A nanobody against a putative site-specific DNA endonuclease

A cysteine sat on one of the target's strands, with a histidine two residues along and a mixture of greasy and charged side chains nearby. That patch, on a putative site-specific DNA endonuclease, was the site for the nanobody I want to take you through.

The target sequence: MKLETQWIVGFVEGTGCFHVSINPNLEARQSLLPEFSVVQHKKNVQILYALKTYFCCGVVQGDGNVMIYRVRNLNHLTKIIIPFFEKHLLKTKQRIAFQKFRTILLKMERKEYLTVEGFEKIKTLSKDLDANV

The starting nanobody: QVQLVESGGGLVQAGGSLRLSCAASESDLSFRTMGWFRQAPGPEREFVATIIVRQGLTYYRNSVKGRFTISRDNAKNTVYLQMNNMKPEDTAVYYCAAGRGFYLNEASNYAYWGQGTQVTVSS

Predicted complex (target, then binder):
């Protein structure tokens, strides 16, 4: 399956997730788990593999009826995913979610989590990002 | 803070049924993933079932497929686990879990947890 840019944007509007979770059992950078993901029923898994091919990153994983395309690597997110959606704009709630996600990941790229103040700011922004789910 | 509250645990005879419920204590945020884990004596929580709430996609541990059903009430932000044809090996503390991303069977991905409810299956 070959994907076109406008189709990808529309598809992510309905099925995509920009999220930063925090693992309380880890510290600093390792506790911050940013991700871009798309979920599908296994009968549509070829769409997820096409996304992986298109972005040249991420993994397709899952079991049973649930499959997920997932990008968690910070460099892939900042160098591939974020620039794609900066150029090809999401609309509606996903645009707001993406903008907040981008802000958080840029702070992570600058290593702002290395201070208590920076880490707490990232945690606050991550909670605010989830409020638009 | 959001709390998950389980109910419905108890004692049941082998072959019997129980239905567990899990509700969020606050309704101002929605979870994308909710699920059930269980812990028998031992160090690790064992995956039981997951639902991707908006899409209604479900995923089960192999040993419970066909016996357990996870479902949701979207209006109440509540998940249920219907457990049929129960076996002594299903005896455990059952925990509701939730998160705001898409998750499957890895407990470490879930940020929100209930207190647990004891389920005991007698021979």
């Amino acid at each position: 399956m070959k994907l076109e840019t406008q189709w990808i944007v529309g598809f992510v509007e309905g099925t995509g997730c920009f999220h930063v979770s925090i693992n309380p059992n880890l510290e600093a950078r390792q506790s911050l788990l940013p991700e871009f993901s798309v979920v599908q029923h296994k009968k549509n898994v070829q769409i997820l593999y096409a996304l992986k091919t298109y972005f040249c990153c991420g993994v397709v994983q899952g079991d049973g009826n649930v499959m997920i395309y997932r990008v968690r690597n910070l460099n892939h997110l900042t160098k591939i995913i974020i620039p794609f959606f900066e150029k090809h704009l999401l609309k509606t709630k996903q645009r707001i979610a993406f903008q907040k996600f981008r802000t958080i990941l840029l702070k992570m790229e600058r290593k702002e989590y290395l201070t208590v103040e920076g880490f707490e700011k990232i945690k606050t922004l991550s909670k605010d990002l989830d409020a638009n789910v | 803070q959001v709390q998950l509250v389980e109910s419905g645990g108890g004692l049941v005879q082998a072959g019997g049924s129980l239905r567990l419920s899990c509700a969020a204590s606050e309704s101002d945020l929605s979870f994308r993933t909710m699920g059930w884990f269980r812990q028998a004596p031992g160090p690790e929580r064992e995956f039981v079932a997951t639902i991707i709430v908006r899409q209604g996609l479900t995923y089960y541990r192999n040993s419970v497929k066909g016996r357990f059903t996870i479902s949701r009430d979207n209006a109440k932000n509540t998940v249920y686990l219907q457990m049929n044809n129960m076996k002594p090996e299903d005896t455990a503390v059952y925990y509701c879990a939730a998160g705001r991303g898409f998750y499957l069977n890895e407990a470490s991905n879930y940020a929100y947890w209930g207190q647990g409810t004891q389920v005991t299956v007698s021979s």

Every structure and effect here came from comparing predicted complexes, and nothing was measured. Residues are numbered sequentially along each chain, without an antibody numbering scheme.

At the outset, the binder's CDR3 lay across the target's strands, with its Phe102 among the target's Cys17, Ser37, Val38, Val39 and Ile68. CDR2 covered the target's Val39, Asp63 and Val66, while CDR1 reached Cys17 and Val133. Each mutant was built on the running best and compared with it.

Consider p.Ser30Asp/p.Gly101Phe, in CDR1 and CDR3. Predicted affinity fell sharply. The binder's serine had only grazed the target's Val133, and its glycine Cys17 and His19. The mutant could not be placed reliably, so its contacts were unknown. A ring may have crowded the glycine's space, or a charge may have suited the valine poorly, but I could not separate the two.

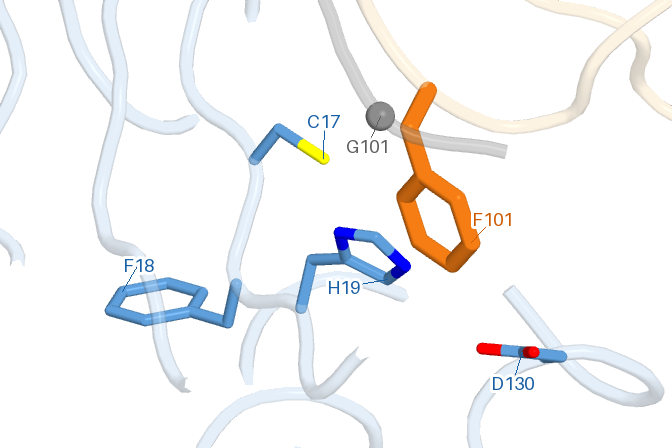
The p.Gly101Phe swap near the target's Cys17, His19 and Asp130, with the old side chain gray, the new one orange and target residues blue. Each close-up shows one of several predicted models, with close polar atoms joined by dashes; the discussion ignores those that don't recur across predictions.

Model output for p.Ile52Leu/p.Leu104Phe: impaired binding. In CDR2, the binder's new leucine kept the target's Val39 and added Val66. In CDR3, the phenylalanine met the same Gly62, Val66 and Ile68 of the target as the old leucine. The binder's Arg100 even gained a hydrogen bond to the backbone of the target's Asp130, so the contacts did not explain the decline.

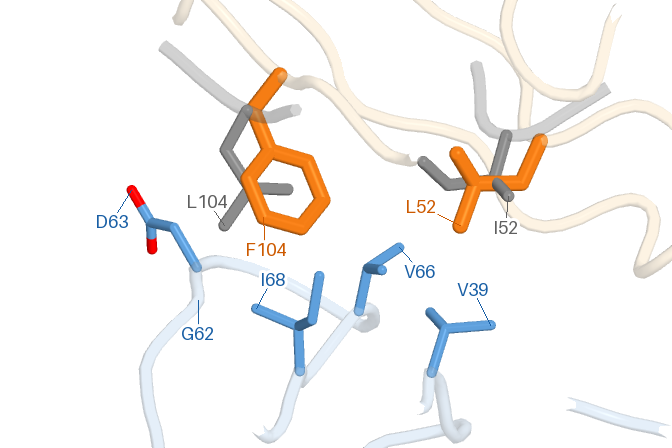
The p.Ile52Leu/p.Leu104Phe swaps with the target's Val39, Gly62, Val66 and Ile68.

The way I saw it, p.Arg100Leu/p.Phe102Leu, both in CDR3, was a loss for predicted binding. The binder's arginine had rested against the target's His19 and Asp130, and its phenylalanine had covered the patch around Cys17 and Val39. No trustworthy complex emerged. Losing either the positive charge near an aspartate or the broad ring could have been responsible.

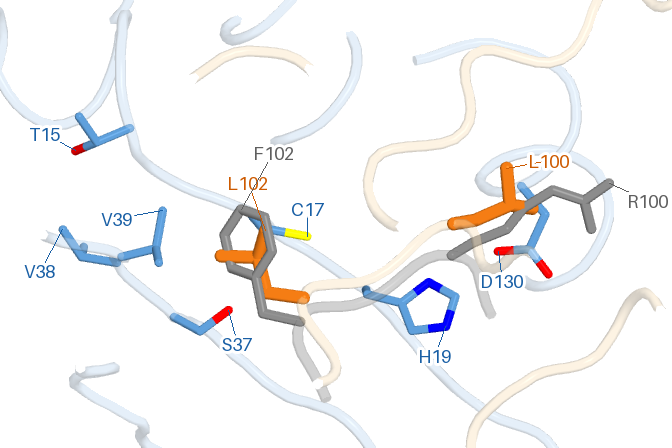
The p.Arg100Leu/p.Phe102Leu swaps with the target's Cys17, His19, Val39 and Asp130.

With p.Ser108Lys included, the binder was expected to track the running best closely. This CDR3 serine had no lasting partner, and the lysine merely brushed the target's Asn23. The binder's Arg100 gained a hydrogen bond to the target's Asp130 backbone, while its Arg32 left Val133. The position seemed too peripheral to matter, and the swap was dropped.

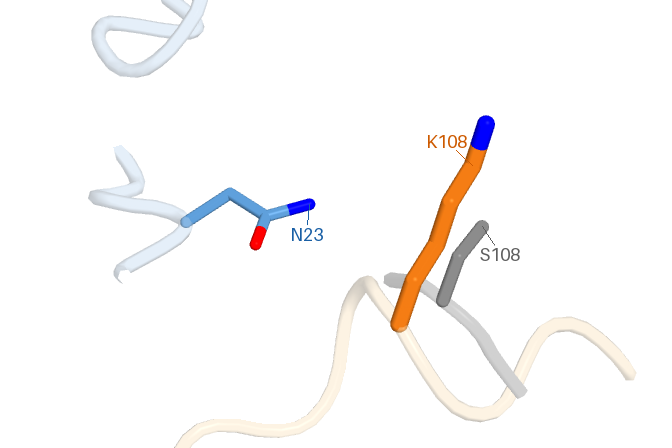
The p.Ser108Lys swap beside the target's Asn23.

The complex formed with p.Tyr59Phe/p.Phe102Arg was predicted to be much looser than with the running best, and its arrangement was uncertain. The binder's Tyr59, in CDR2, had hydrogen-bonded to the target's Asp63, and phenylalanine lacks the hydroxyl for that. The other swap put a charge where a ring had met the target's Val39 and Ile68. Either could have done harm.

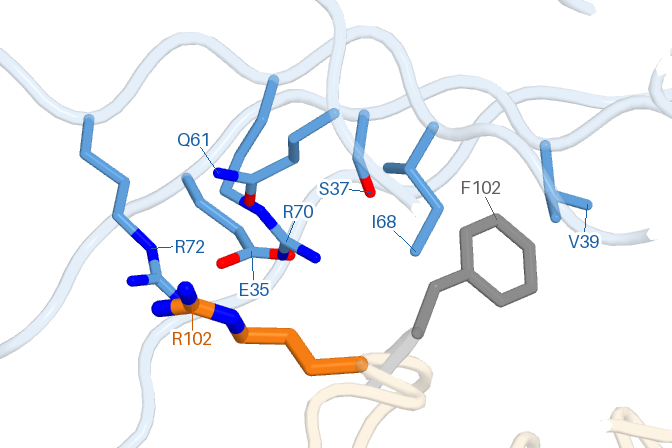
The p.Phe102Arg swap, laid onto the earlier design's pose, with the target's Ser37, Val39, Ile68 and Arg70.

Consider p.Asn109Ser, in CDR3. Predicted affinity was neither raised nor lowered. The binder's asparagine had just touched the target's Arg72, and the shorter serine found no regular partner. That faint contact apparently contributed little, and the starting design stayed.

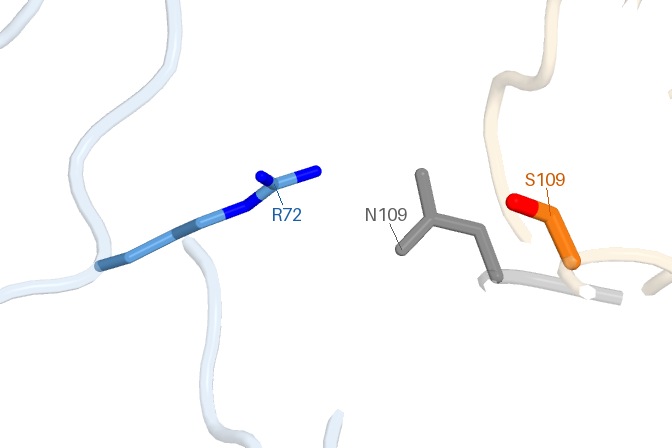
The p.Asn109Ser swap near the target's Arg72.

Model output for p.Thr58Ile/p.Ser108Thr: essentially unaltered binding. In CDR2, the binder's threonine had skimmed the target's Asn65 and Val66, and isoleucine skimmed only Val66. Binder position 108 remained out of contact. Presumably the extra carbon had little surface to bury against, and neither swap was kept.

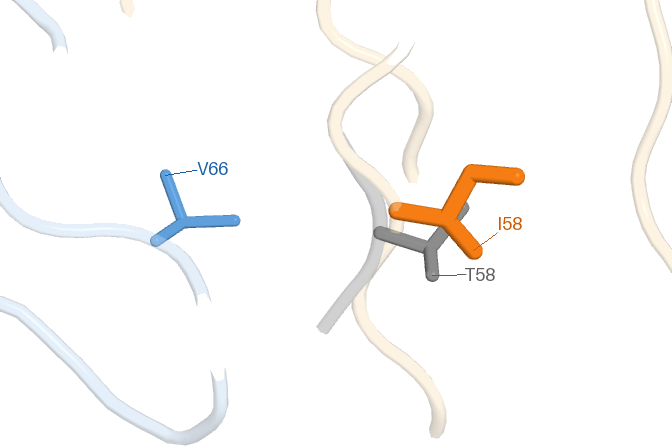
The p.Thr58Ile swap beside the target's Val66.

As I read it, p.Phe102Tyr was a gain for predicted binding. The binder's ring stayed against the target's Cys17, Val39 and Ile68, though no longer Ser37 and Val38, and the backbone hydrogen bond to Arg70 survived. New was a hydrogen bond to the backbone of the target's Thr15, in a helix. I inferred that tyrosine preserved the aromatic fit while its hydroxyl found a polar partner. This became the running best.

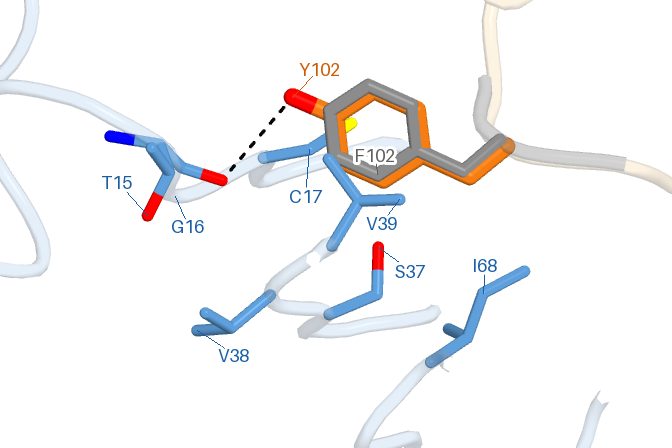
The p.Phe102Tyr swap with the target's Thr15, Cys17, Val39 and Ile68.

Carrying p.Arg32His/p.Tyr102Glu, the binder was expected to underperform the running best badly. Its Arg32, in CDR1, had leaned on the target's Cys17 and Val133, and its tyrosine had spanned Thr15 to Ile68. The model could not settle on a complex. An acid in that largely nonpolar patch was a plausible cause, although the histidine could have shared the blame.

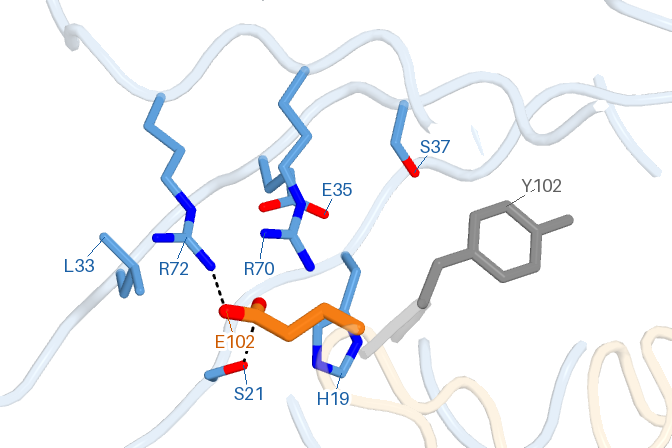
The p.Tyr102Glu swap with the target's His19, Glu35, Ser37 and Arg70.

The complex formed with p.Tyr102Ala was likely far looser, by prediction, than with the running best. Again there was no dependable placement, and this time only one residue had changed. A methyl group could neither cover the target's Cys17, Val39 and Ile68 nor reach Thr15, which suggested that the binder's ring was an anchor.

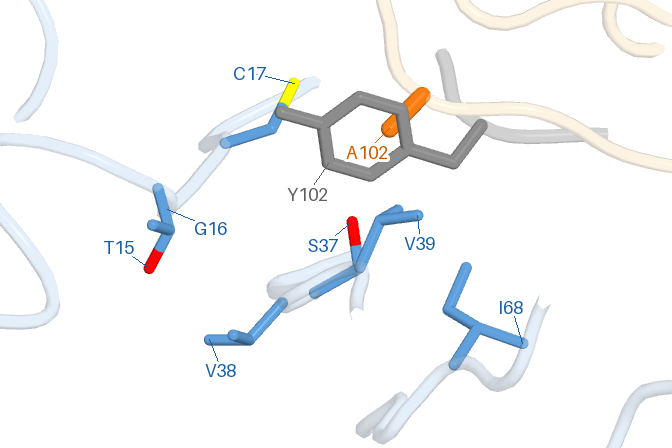
The p.Tyr102Ala swap with the target's Thr15, Cys17, Val39 and Ile68.

Consider p.Gly99Ser, in CDR3. Relative to the running best, predicted affinity was raised. The binder's glycine had made no consistent contact, and serine only grazed the target's His19. But the binder's Tyr103 traded its hydrogen bond to His19 for packing against the target's His19, Glu35 and Arg70, while its Tyr102 left Ile68. Serine is less flexible than glycine, so it may have worked by reseating the loop. It was carried forward.

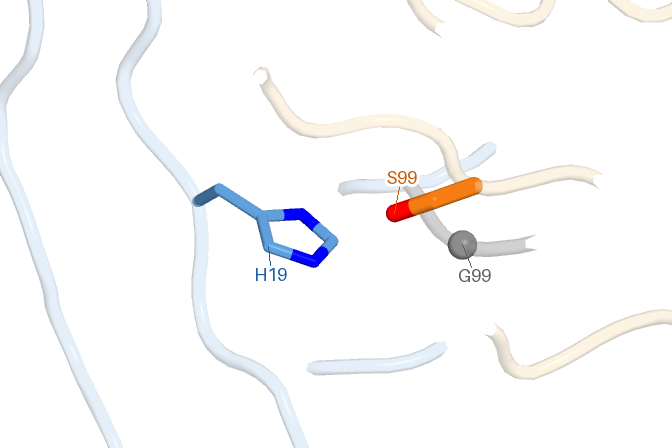
The p.Gly99Ser swap beside the target's His19.

Model output for p.Tyr102Thr: severely impaired binding. The binder's threonine retained the target's Val39 and the backbone bond to Arg70, but lost Thr15, Cys17 and Ser37. The binder's Leu104 also left the target's Gly62, and a new bond from its Arg32 to the Gly16 backbone did not compensate. A hydroxyl apparently meant little here without a ring to carry it across the patch.

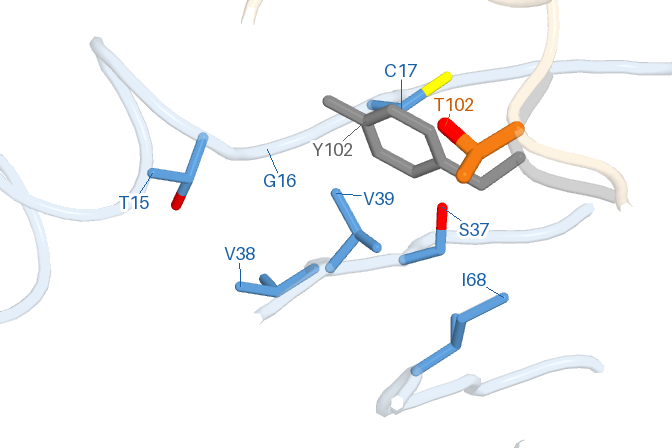
The p.Tyr102Thr swap with the target's Thr15, Cys17, Ser37 and Val39.

To my eye, p.Tyr59Val/p.Gly101Tyr was a heavy loss for predicted binding. The binder's valine touched the target's Asp63 and Val66 but gave up the hydrogen bond to Asp63, which the binder's Asn105 now engaged. The new tyrosine lay against the target's His19, while the binder's Tyr103 lost His19 and Glu35 and its Tyr102 lost Ser37. Bulk at 101 may have displaced its neighbors, although neither swap was tested alone.

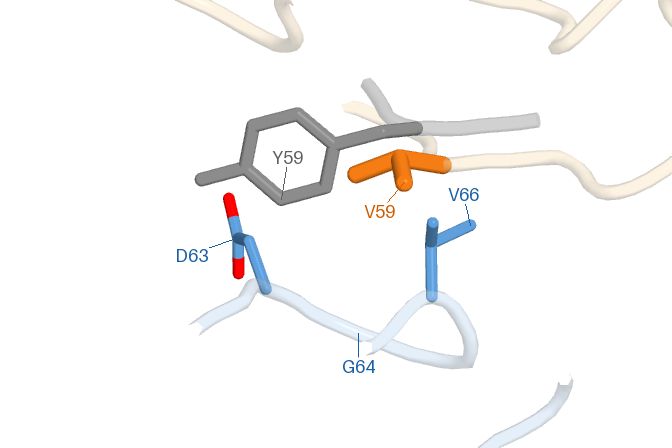
The p.Tyr59Val swap with the target's Asp63, Gly64 and Val66.

With p.Arg32Lys/p.Asn109Arg included, the binder was expected to outbind the running best. Its lysine kept the target's Cys17. Where asparagine had by now lost contact, arginine hydrogen-bonded to the target's Ser21 and the backbone of Leu33, and lay along Leu33 and Arg72 despite the latter's like charge. The binder's Glu106 formed a salt bridge with Arg72, perhaps easing that repulsion, and its Tyr103 and Tyr112 bonded to the target's His19 and Asp130, respectively. Among the losses was the bond from the binder's Tyr59 to Asp63. The arginine's reach was a tempting explanation, but the swaps came together, and both were kept.

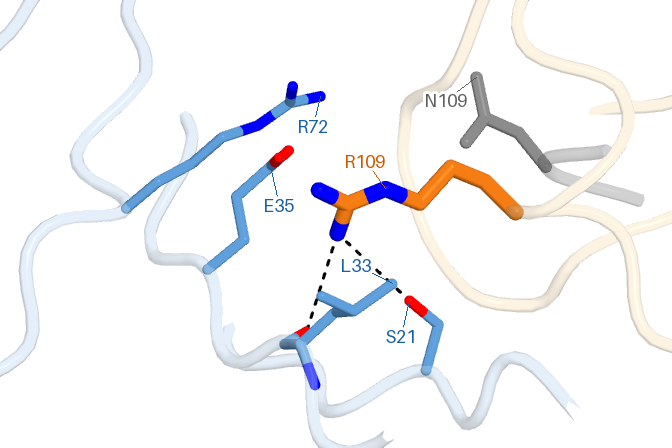
The p.Asn109Arg swap with the target's Ser21, Leu33, Glu35 and Arg72.

The complex formed with p.Asp28Thr/p.Tyr110Phe was predicted to be tighter than with the running best. Neither binder position, one in CDR1 and one in CDR3, held onto the target before or after. The only addition was the binder's Ser30 settling against the target's Val133. The contacts hardly explained the gain, which may have come through loop shape. Both swaps went forward.

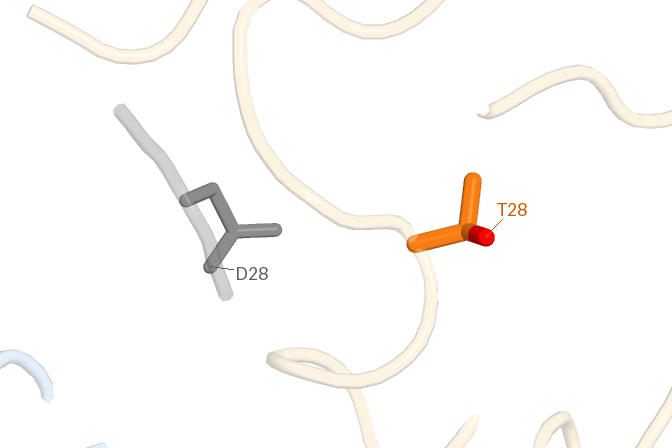
The p.Asp28Thr swap, with the old binder laid onto the new pose and no target residue close enough to draw.

Consider p.Leu104Phe, this time alone. Predicted affinity stayed about level, and leucine remained. The binder's ring kept the target's Val66 and Ile68 and added Gly62, so either hydrophobic side chain seemed to serve. That cast suspicion on p.Ile52Leu in the earlier pair, though the rest of the binder had changed since.

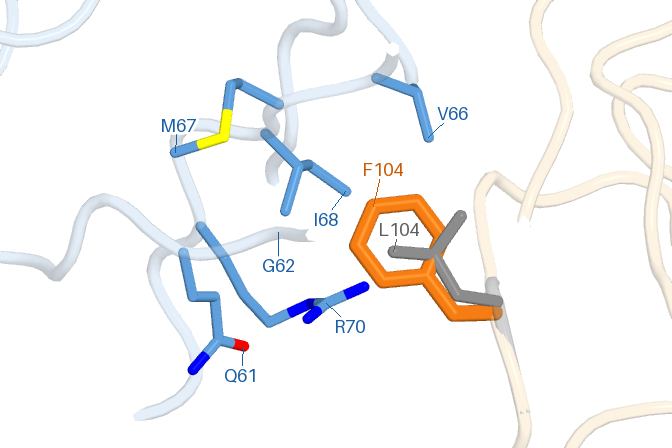
The p.Leu104Phe swap with the target's Gly62, Val66 and Ile68.

Model output for p.Thr58Met: no appreciable change in binding. The binder's threonine had lightly touched the target's Asn65 and Val66, and methionine brushed only Val66. As with isoleucine, a greasier side chain seemed to offer nothing at this edge, so threonine stayed.

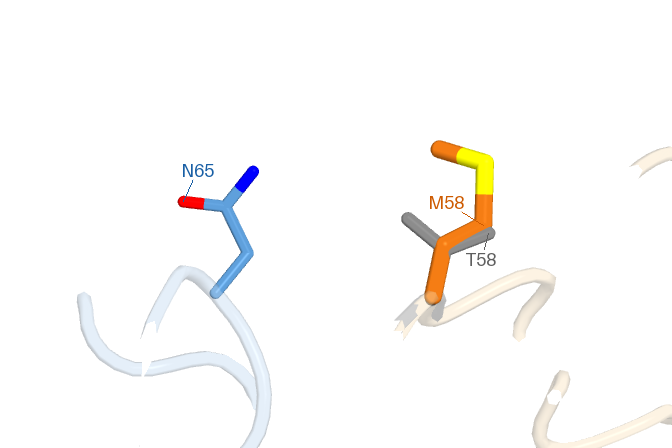
The p.Thr58Met swap near the target's Asn65.

The best design overall carried p.Asp28Thr/p.Arg32Lys/p.Gly99Ser/p.Phe102Tyr/p.Asn109Arg/p.Tyr110Phe. It was predicted to bind far better than the start, and its interface was modelled with confidence.

The final nanobody: QVQLVESGGGLVQAGGSLRLSCAASESTLSFKTMGWFRQAPGPEREFVATIIVRQGLTYYRNSVKGRFTISRDNAKNTVYLQMNNMKPEDTAVYYCAASRGYYLNEASRFAYWGQGTQVTVSS

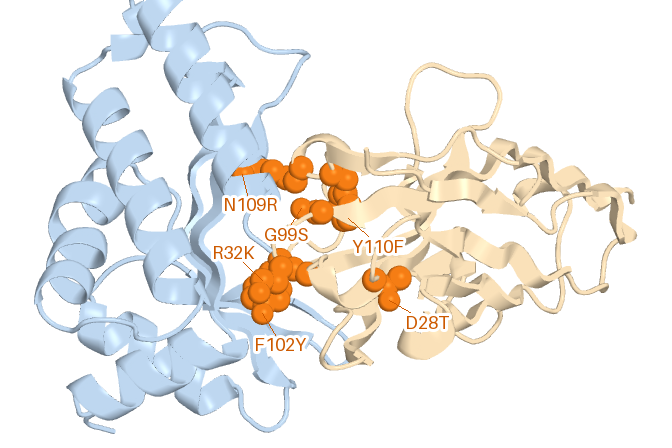
The whole final complex, with the target pale blue, the binder pale orange and the side chains that differ from the start as orange spheres.

So what did this target want? Above all, the predictions favored an aromatic ring at binder position 102, with tyrosine ahead of phenylalanine. In the final complex it covered the target's Thr15, Gly16, Cys17 and Val39 and made a backbone bond to Arg70, although the hydrogen bond to Thr15 was no longer evident. Beside it, the favored design had a small serine at 99, Tyr103 against the target's His19 and Glu35, and a hydrophobic residue at 104 over Val66 and Ile68. The binder's Ile52, Leu57 and Tyr59 extended that cover across the target's Val39, His41, Val66 and Asp63, and its Lys32 rested on Cys17.

Around this core, the predictions favored polar side chains with reach. The binder's Arg109 bonded to the target's Ser21 and Leu33, its Glu106 paired with Arg72, its Arg100 and Tyr112 engaged Asp130, and its framework Lys65 paired with Asp63. The swaps tried at binder positions 58 and 108 made little difference.

The clearest thing to avoid was a small side chain at binder position 102. The predictions also went against leucine or a charge there, a ring at 101, and replacing the binder's Ile52, Tyr59 or Arg100, though each of those warnings came only from paired swaps.